Mutants of a minibinder against the BRCT domain of mouse PAX-interacting protein 1

Target, the BRCT domain of mouse PAX-interacting protein 1: TPLVLFTGFEPVQVQQYIKKLYILGGEVAECTKKCTHLIASKVTRTVKFLTAISVVKHIVTPDWLEECFKRQTFIDEQNYIL

Starting binder: DEHEINAREFARRFRVFKRRLRRVLRADGGRGPSPEARQTLRLHATLTRLQGELVRKDRAARAANQ

This is the structural model for those sequences.
């Protein structure tokens, strides 16, 4: 089950992404240490981003989640690498 | 809600990231970079540039407070 962390988005955008994630059966990660996916549009100079990129399995753009939602299933991350 | 990192905190976390980079490159076995290695190398290049920018910003801020 994907445990997803979002960074660098406006709160409204994050809420919309979380709704899609929930419908797909994924979960929002509670912390960077127990997260499988980091979703970001760009590299940012934040503690959250810098901590996450050292530990998460997948670092992808939000297009990954949008395509997952369109297809109604979690898809391969390879074409969505940040 | 997401704090911008200062130069010292950036350096600390960048050292951790560099350990991951070294592990990823060692795992390649010399056959050319895997998709994970390519991403990690791109991130390293970007973070190196951003570190330079952050250090310059921090120096300017300290000078302004003198």

All structures and outcomes described here were predicted computationally, and none was measured.

Phe17Arg with Leu54Phe was predicted to reduce binding greatly relative to the parent, meaning the best design so far. In the binder's first helix, Arg17 kept a hydrogen bond to target Ser54 but lost the ring's packing against Ile53. In the second helix, Phe54 made fuller contact with target Arg45. The lost hydrophobic packing may have mattered, although neither mutation was tested alone.

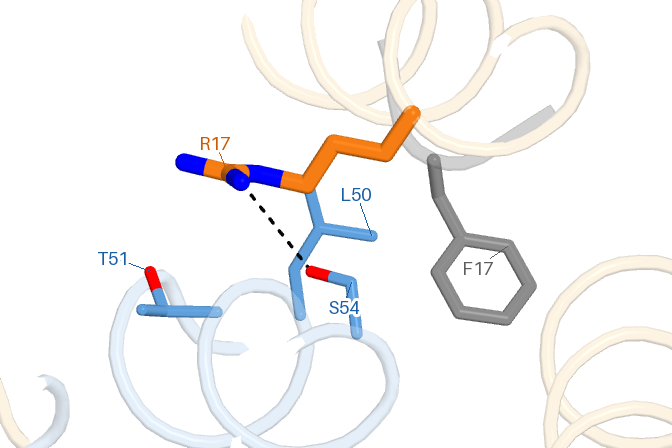
Phe17Arg near target Leu50, Thr51 and Ser54, with the parent laid onto the mutant's pose (old side chain gray, new orange, target residues blue). Throughout, dashed lines are the polar contacts of just the one model drawn; the text counts only contacts that most of the models share.

The expected effect of Arg42Lys on affinity was negligible. Arg42, in the binder's second helix, had hydrogen-bonded to the backbone of target Leu82, which lysine only grazed. That bond therefore seemed dispensable.

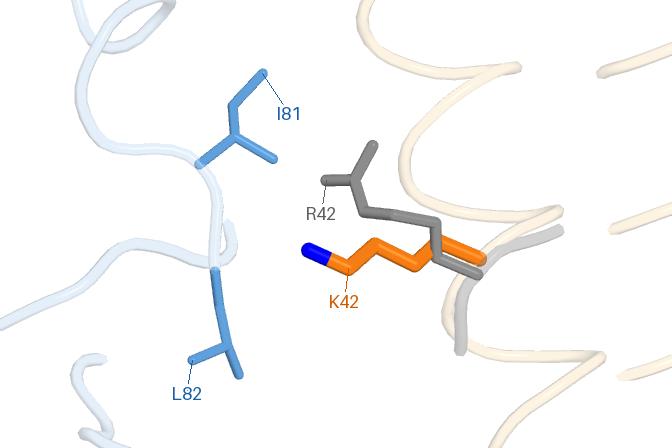
Arg42Lys beside target Ile81 and Leu82.

Carrying Gln39Tyr, the binder was predicted to bind far worse than the parent. At this second-helix position, tyrosine preserved the hydrogen bond to the backbone of target Ile59 and the packing against Ile59 and Ile81. Binder Arg42 lost its bond to target Leu82, but that loss had just been tolerated, so the contacts did not explain the drop.

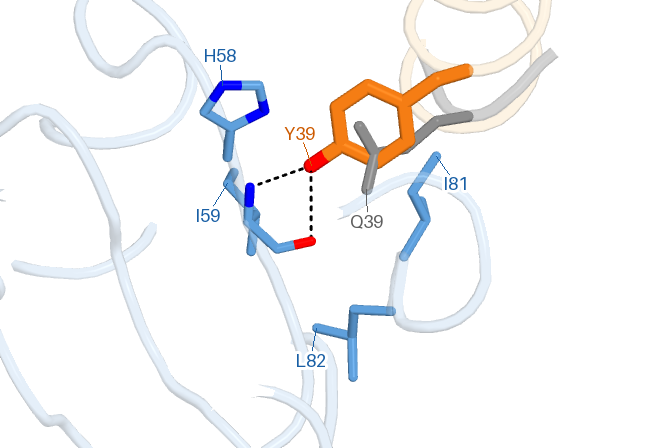
Gln39Tyr among target His58, Ile59, Ile81 and Leu82.

The Ile5Tyr mutant was expected to bind much less tightly than the parent. Ile5, in the binder's N-terminal loop, had paired its backbone with target Arg45 and lain against Arg45, Thr46 and Val47. The mutant could not be placed reliably, perhaps because the ring was too bulky for this close approach.

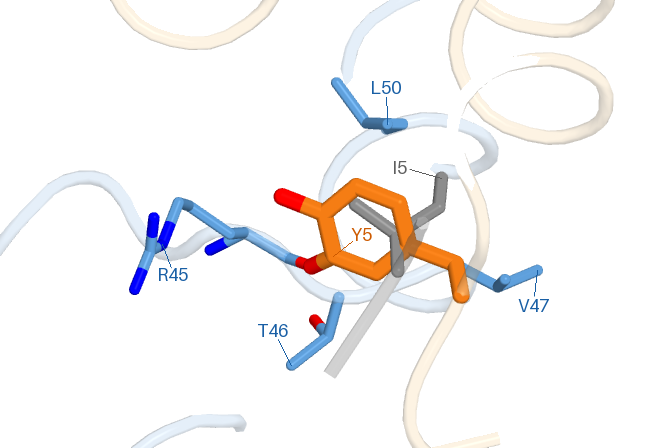
Ile5Tyr near target Arg45, Thr46, Val47 and Leu50.

Introduced into this binder, Leu47Val was a major setback for predicted binding. Leucine had reached from the second helix to target Leu50, whereas valine gave no dependable model of the complex. A shorter, beta-branched side chain may have suited both the contact and the helix less well.

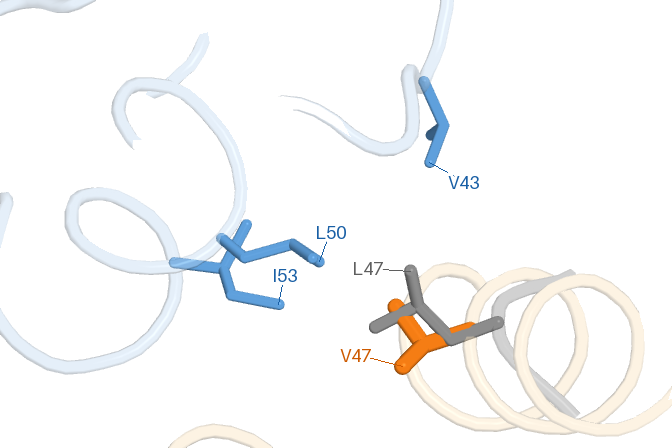
Leu47Val near target Val43, Leu50 and Ile53.

Ile5Glu with Phe10Ala gave a far worse predicted binder. Ile5 had covered target Arg45 through Val47, and Phe10, in the binder's first helix, had rested on target Leu50. The mutant's binding mode was uncertain, plausibly because so much hydrophobic surface was removed at once.

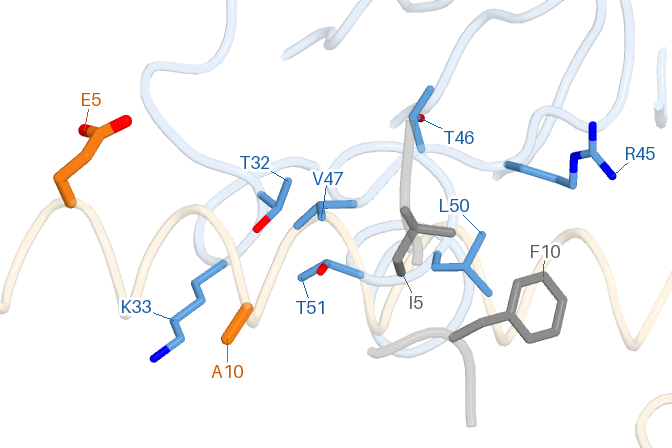
Ile5Glu and Phe10Ala laid onto the parent's pose, with target residues including Arg45, Val47 and Leu50.

In this binder, Leu47Asn sharply reduced computed binding. A polar amide replaced the hydrocarbon that had met target Leu50, and no trustworthy pose emerged. Asparagine was probably a poor match for this nonpolar patch.

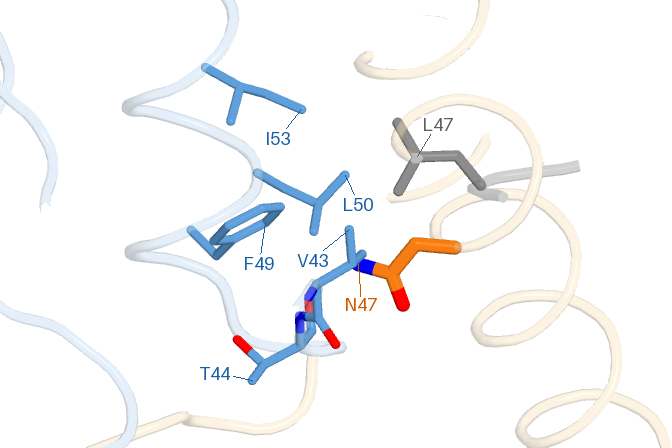
Leu47Asn laid onto the parent's pose, near target Val43, Phe49, Leu50 and Ile53.

The predicted effect of Ile5Val on affinity was beneficial. Valine retained the backbone pairing with target Arg45 and now packed against Val47 and Leu50, while binder His3 gained a backbone hydrogen bond with target Val47. The smaller side chain may have let the loop settle along the target. This mutant became the parent.

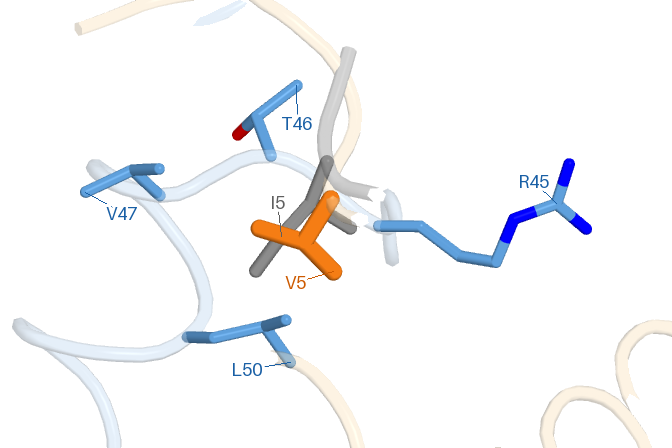
Ile5Val beside target Arg45, Thr46, Val47 and Leu50.

Carrying Arg42Phe, the binder was predicted to bind like the parent. Binder Arg42 had only brushed target Ile81 and Leu82 in this background, whereas phenylalanine lay against Val43 and Leu82. The added contact brought no evident benefit, and arginine was retained.

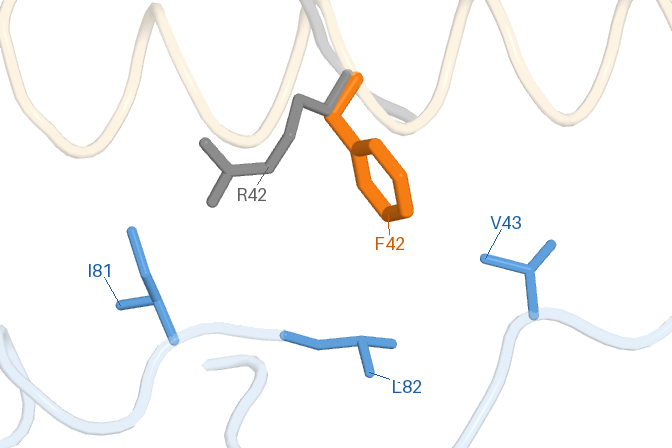
Arg42Phe near target Val43, Ile81 and Leu82.

The mutant combining Phe17Tyr and Gln39Ile was expected to bind much less tightly than the parent. Binder Tyr17 preserved the contacts with target Ile53 and Ser54. Binder Ile39 still met target Ile81 but lacked the amide that had hydrogen-bonded to the backbones of Ile59 and Leu82. This suggested a cause, though a cost from tyrosine could not be excluded.

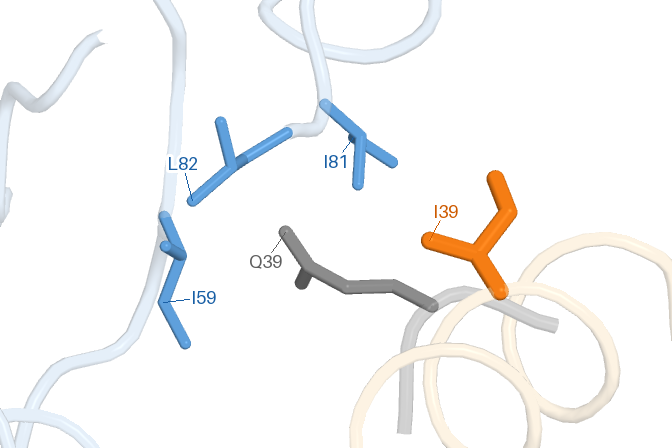
Gln39Ile beside target Ile59, Ile81 and Leu82.

Introduced together, Glu4Asp and Leu47Tyr were a setback for modelled binding. Asp4 maintained the binder loop's salt bridge with target Arg45. Where leucine had made only glancing contact, binder Tyr47 packed against target Val43, Thr44, Phe49, Leu50 and Ile53 and hydrogen-bonded to the Thr44 backbone. These richer contacts left the decline unexplained.

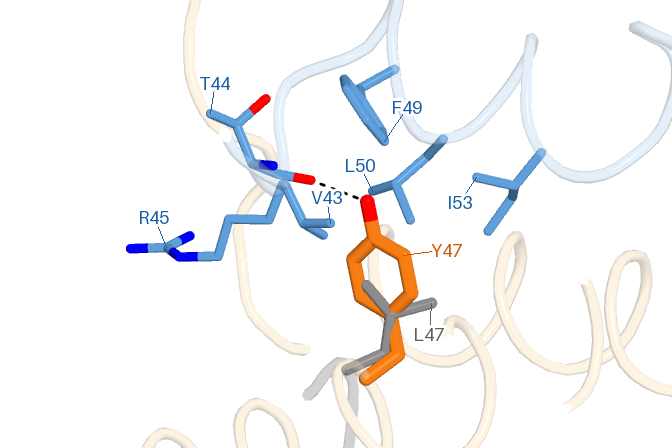
Leu47Tyr among target Val43, Thr44, Phe49, Leu50 and Ile53.

Arg13Gln with Leu47Ile made a far worse binder in the prediction. Arg13, in the binder's first helix, had stretched across target Val47 and Leu50 and hydrogen-bonded to Thr51, but glutamine kept only the Leu50 contact. Binder Ile47 met target Ile53. Either the shorter reach at position 13 or beta-branching at 47 could have contributed.

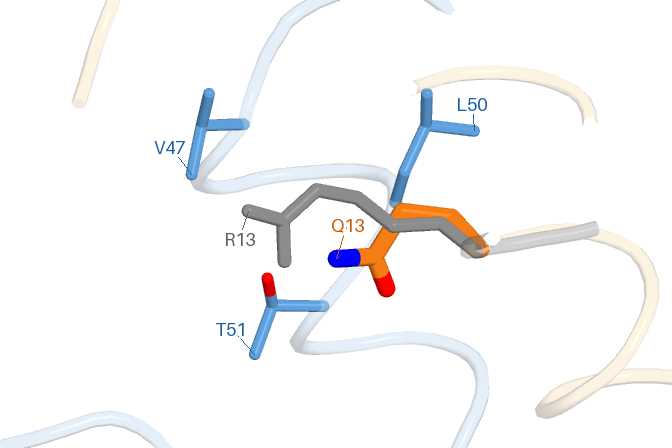
Arg13Gln near target Val47, Leu50 and Thr51.

In this binder, Asp1Asn with Val5Ile reduced predicted binding. Isoleucine matched the contacts of valine, but binder residues 1 and 3 lost their backbone hydrogen bonds with target Lys48 and Val47, respectively. This agreed with the earlier preference for valine, although asparagine may have shared responsibility.

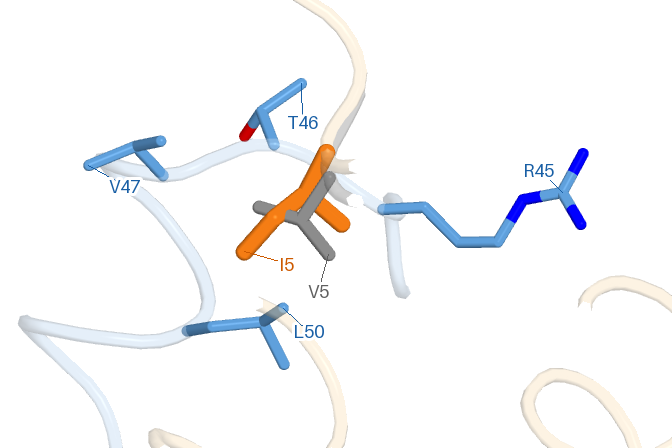
Val5Ile beside target Arg45, Thr46, Val47 and Leu50.

The computed effect of Glu4Gln with Gln39Tyr on affinity was strongly detrimental. Binder Gln4 exchanged a salt bridge with target Arg45 for a hydrogen bond and packing. Binder Tyr39 kept the bond to target Ile59 but lost that to Leu82. Tyrosine alone had been very costly in the starting design, so the value of the charge at position 4 remained unclear.

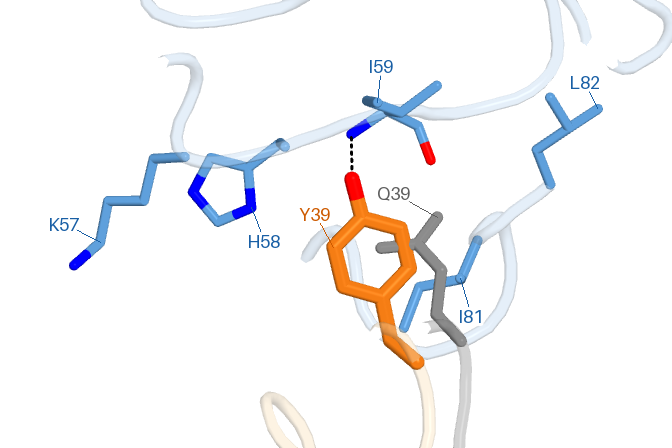
Gln39Tyr with target Lys57, His58, Ile59, Ile81 and Leu82.

Carrying Gln39Trp and Leu47Val, the binder was predicted to bind worse than the parent. Tryptophan lay against target Ile59 and Ile81 without either of glutamine's hydrogen bonds. Valine, like leucine in this parent, only skimmed target Val43, Leu50 and Ile53. Both mutations may have contributed.

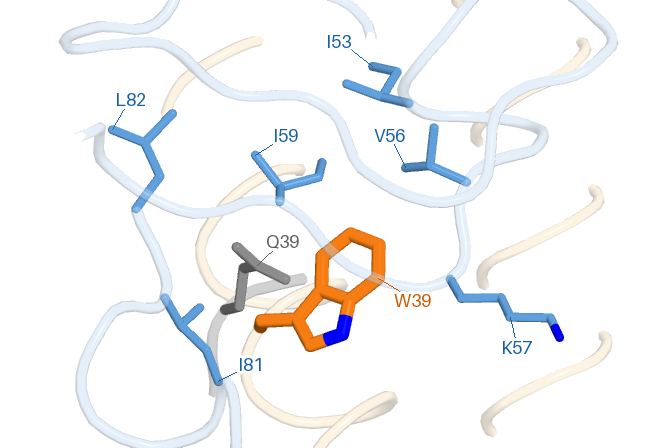
Gln39Trp with target residues including Ile53, Ile59, Ile81 and Leu82.

The Gln39Phe mutant was expected to bind less tightly than the parent. The ring contacted target Ile59 and Ile81 but could not hydrogen-bond to the backbone, and binder Pro35 lost its packing against target Gln78. This single mutation suggested that nonpolar contact could not replace the glutamine amide.

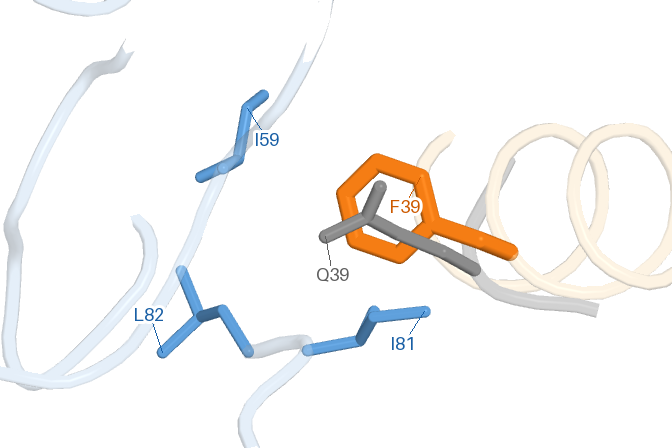
Gln39Phe beside target Ile59, Ile81 and Leu82.

Introduced into the binder's loop, Asp1Trp and His3Asp were a setback for predicted binding. Trp1 made no persistent contact, and Asp3 only grazed target Arg45 through Val47. The backbone pairings with target Lys48 and Val47 both disappeared, suggesting that these main-chain bonds depended on the loop's side chains.

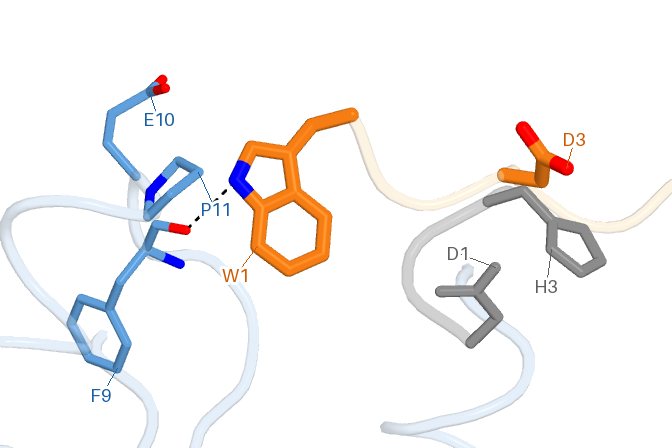
Asp1Trp and His3Asp near target Phe9, Glu10 and Pro11, with the parent laid onto the mutant's pose.

Leu50Met with Lys57Glu gave a better predicted binder. In the binder's second helix, flexible Met50 extended leucine's contact with target Arg45 to include Val43 and Thr44. Binder Lys57 had held a positive charge near the same arginine, and glutamate formed a salt bridge instead. Broader packing and relief of repulsion may both have helped, and the pair was carried forward.

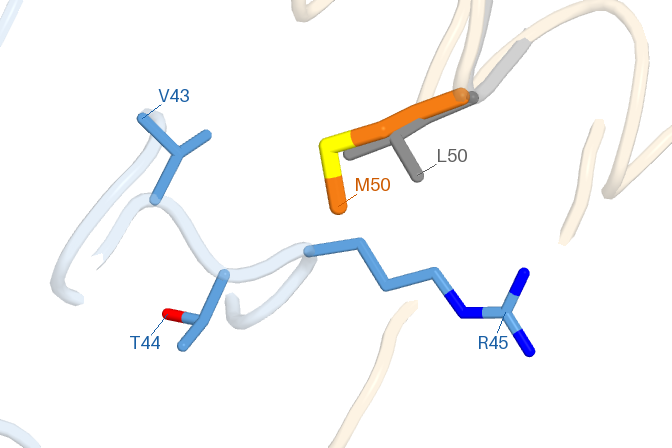
Leu50Met beside target Val43, Thr44 and Arg45.

In this binder, Thr40Leu boosted predicted binding. Neither side chain at this second-helix position made lasting contact with the target, although binder Glu2 gained packing against target Lys48. The benefit may have been indirect, since leucine favors helices more than threonine does. The mutation was retained.

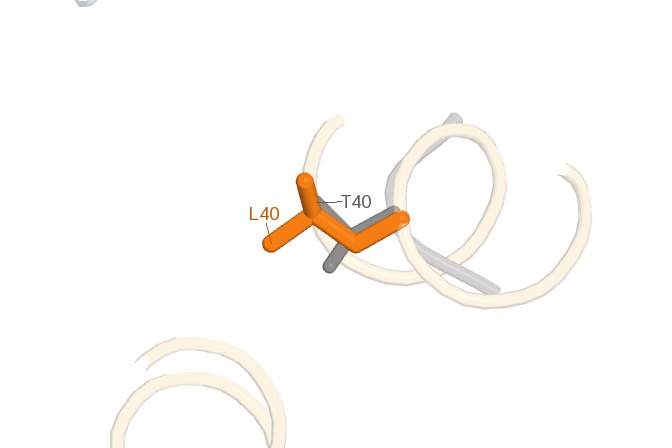
Thr40Leu, with no target residue close enough to be drawn.

The best design overall carried Ile5Val, Thr40Leu, Leu50Met and Lys57Glu. It was predicted to bind far better than the starting binder, with a confidently modelled interface.

Final binder: DEHEVNAREFARRFRVFKRRLRRVLRADGGRGPSPEARQLLRLHATLTRMQGELVREDRAARAANQ

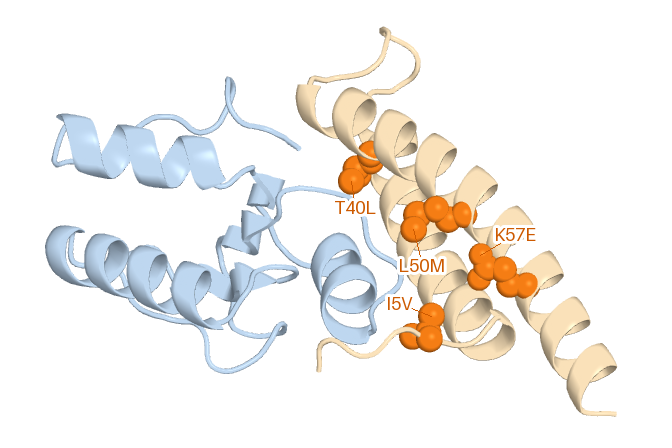
The final complex, with the target pale blue, the binder pale orange and side chains differing from the start as orange spheres.

Taken together, the predictions favored a binder loop that paired its backbone with target Arg45, Val47 and Lys48. This loop held a small hydrophobic valine at position 5, with acidic Glu2 and Glu4 facing target Lys48 and Arg45. In the binder's first helix, aromatic Phe10 and Phe17 and the long Arg13 covered target Val47, Leu50 and Ile53, while binder Arg20, which was never varied, bonded to the target backbone.

In the binder's second helix, the predictions favored a glutamine amide at 39 for the backbones of target Ile59 and Leu82, leucine at 40 and 47, and methionine at 50 together with glutamate at 57 around target Arg45. Binder position 42 tolerated both lysine and phenylalanine. The predictions disfavored aromatic residues at binder positions 5 and 39, valine or asparagine at 47, and combinations that unpaired the loop or stripped packing from the first helix.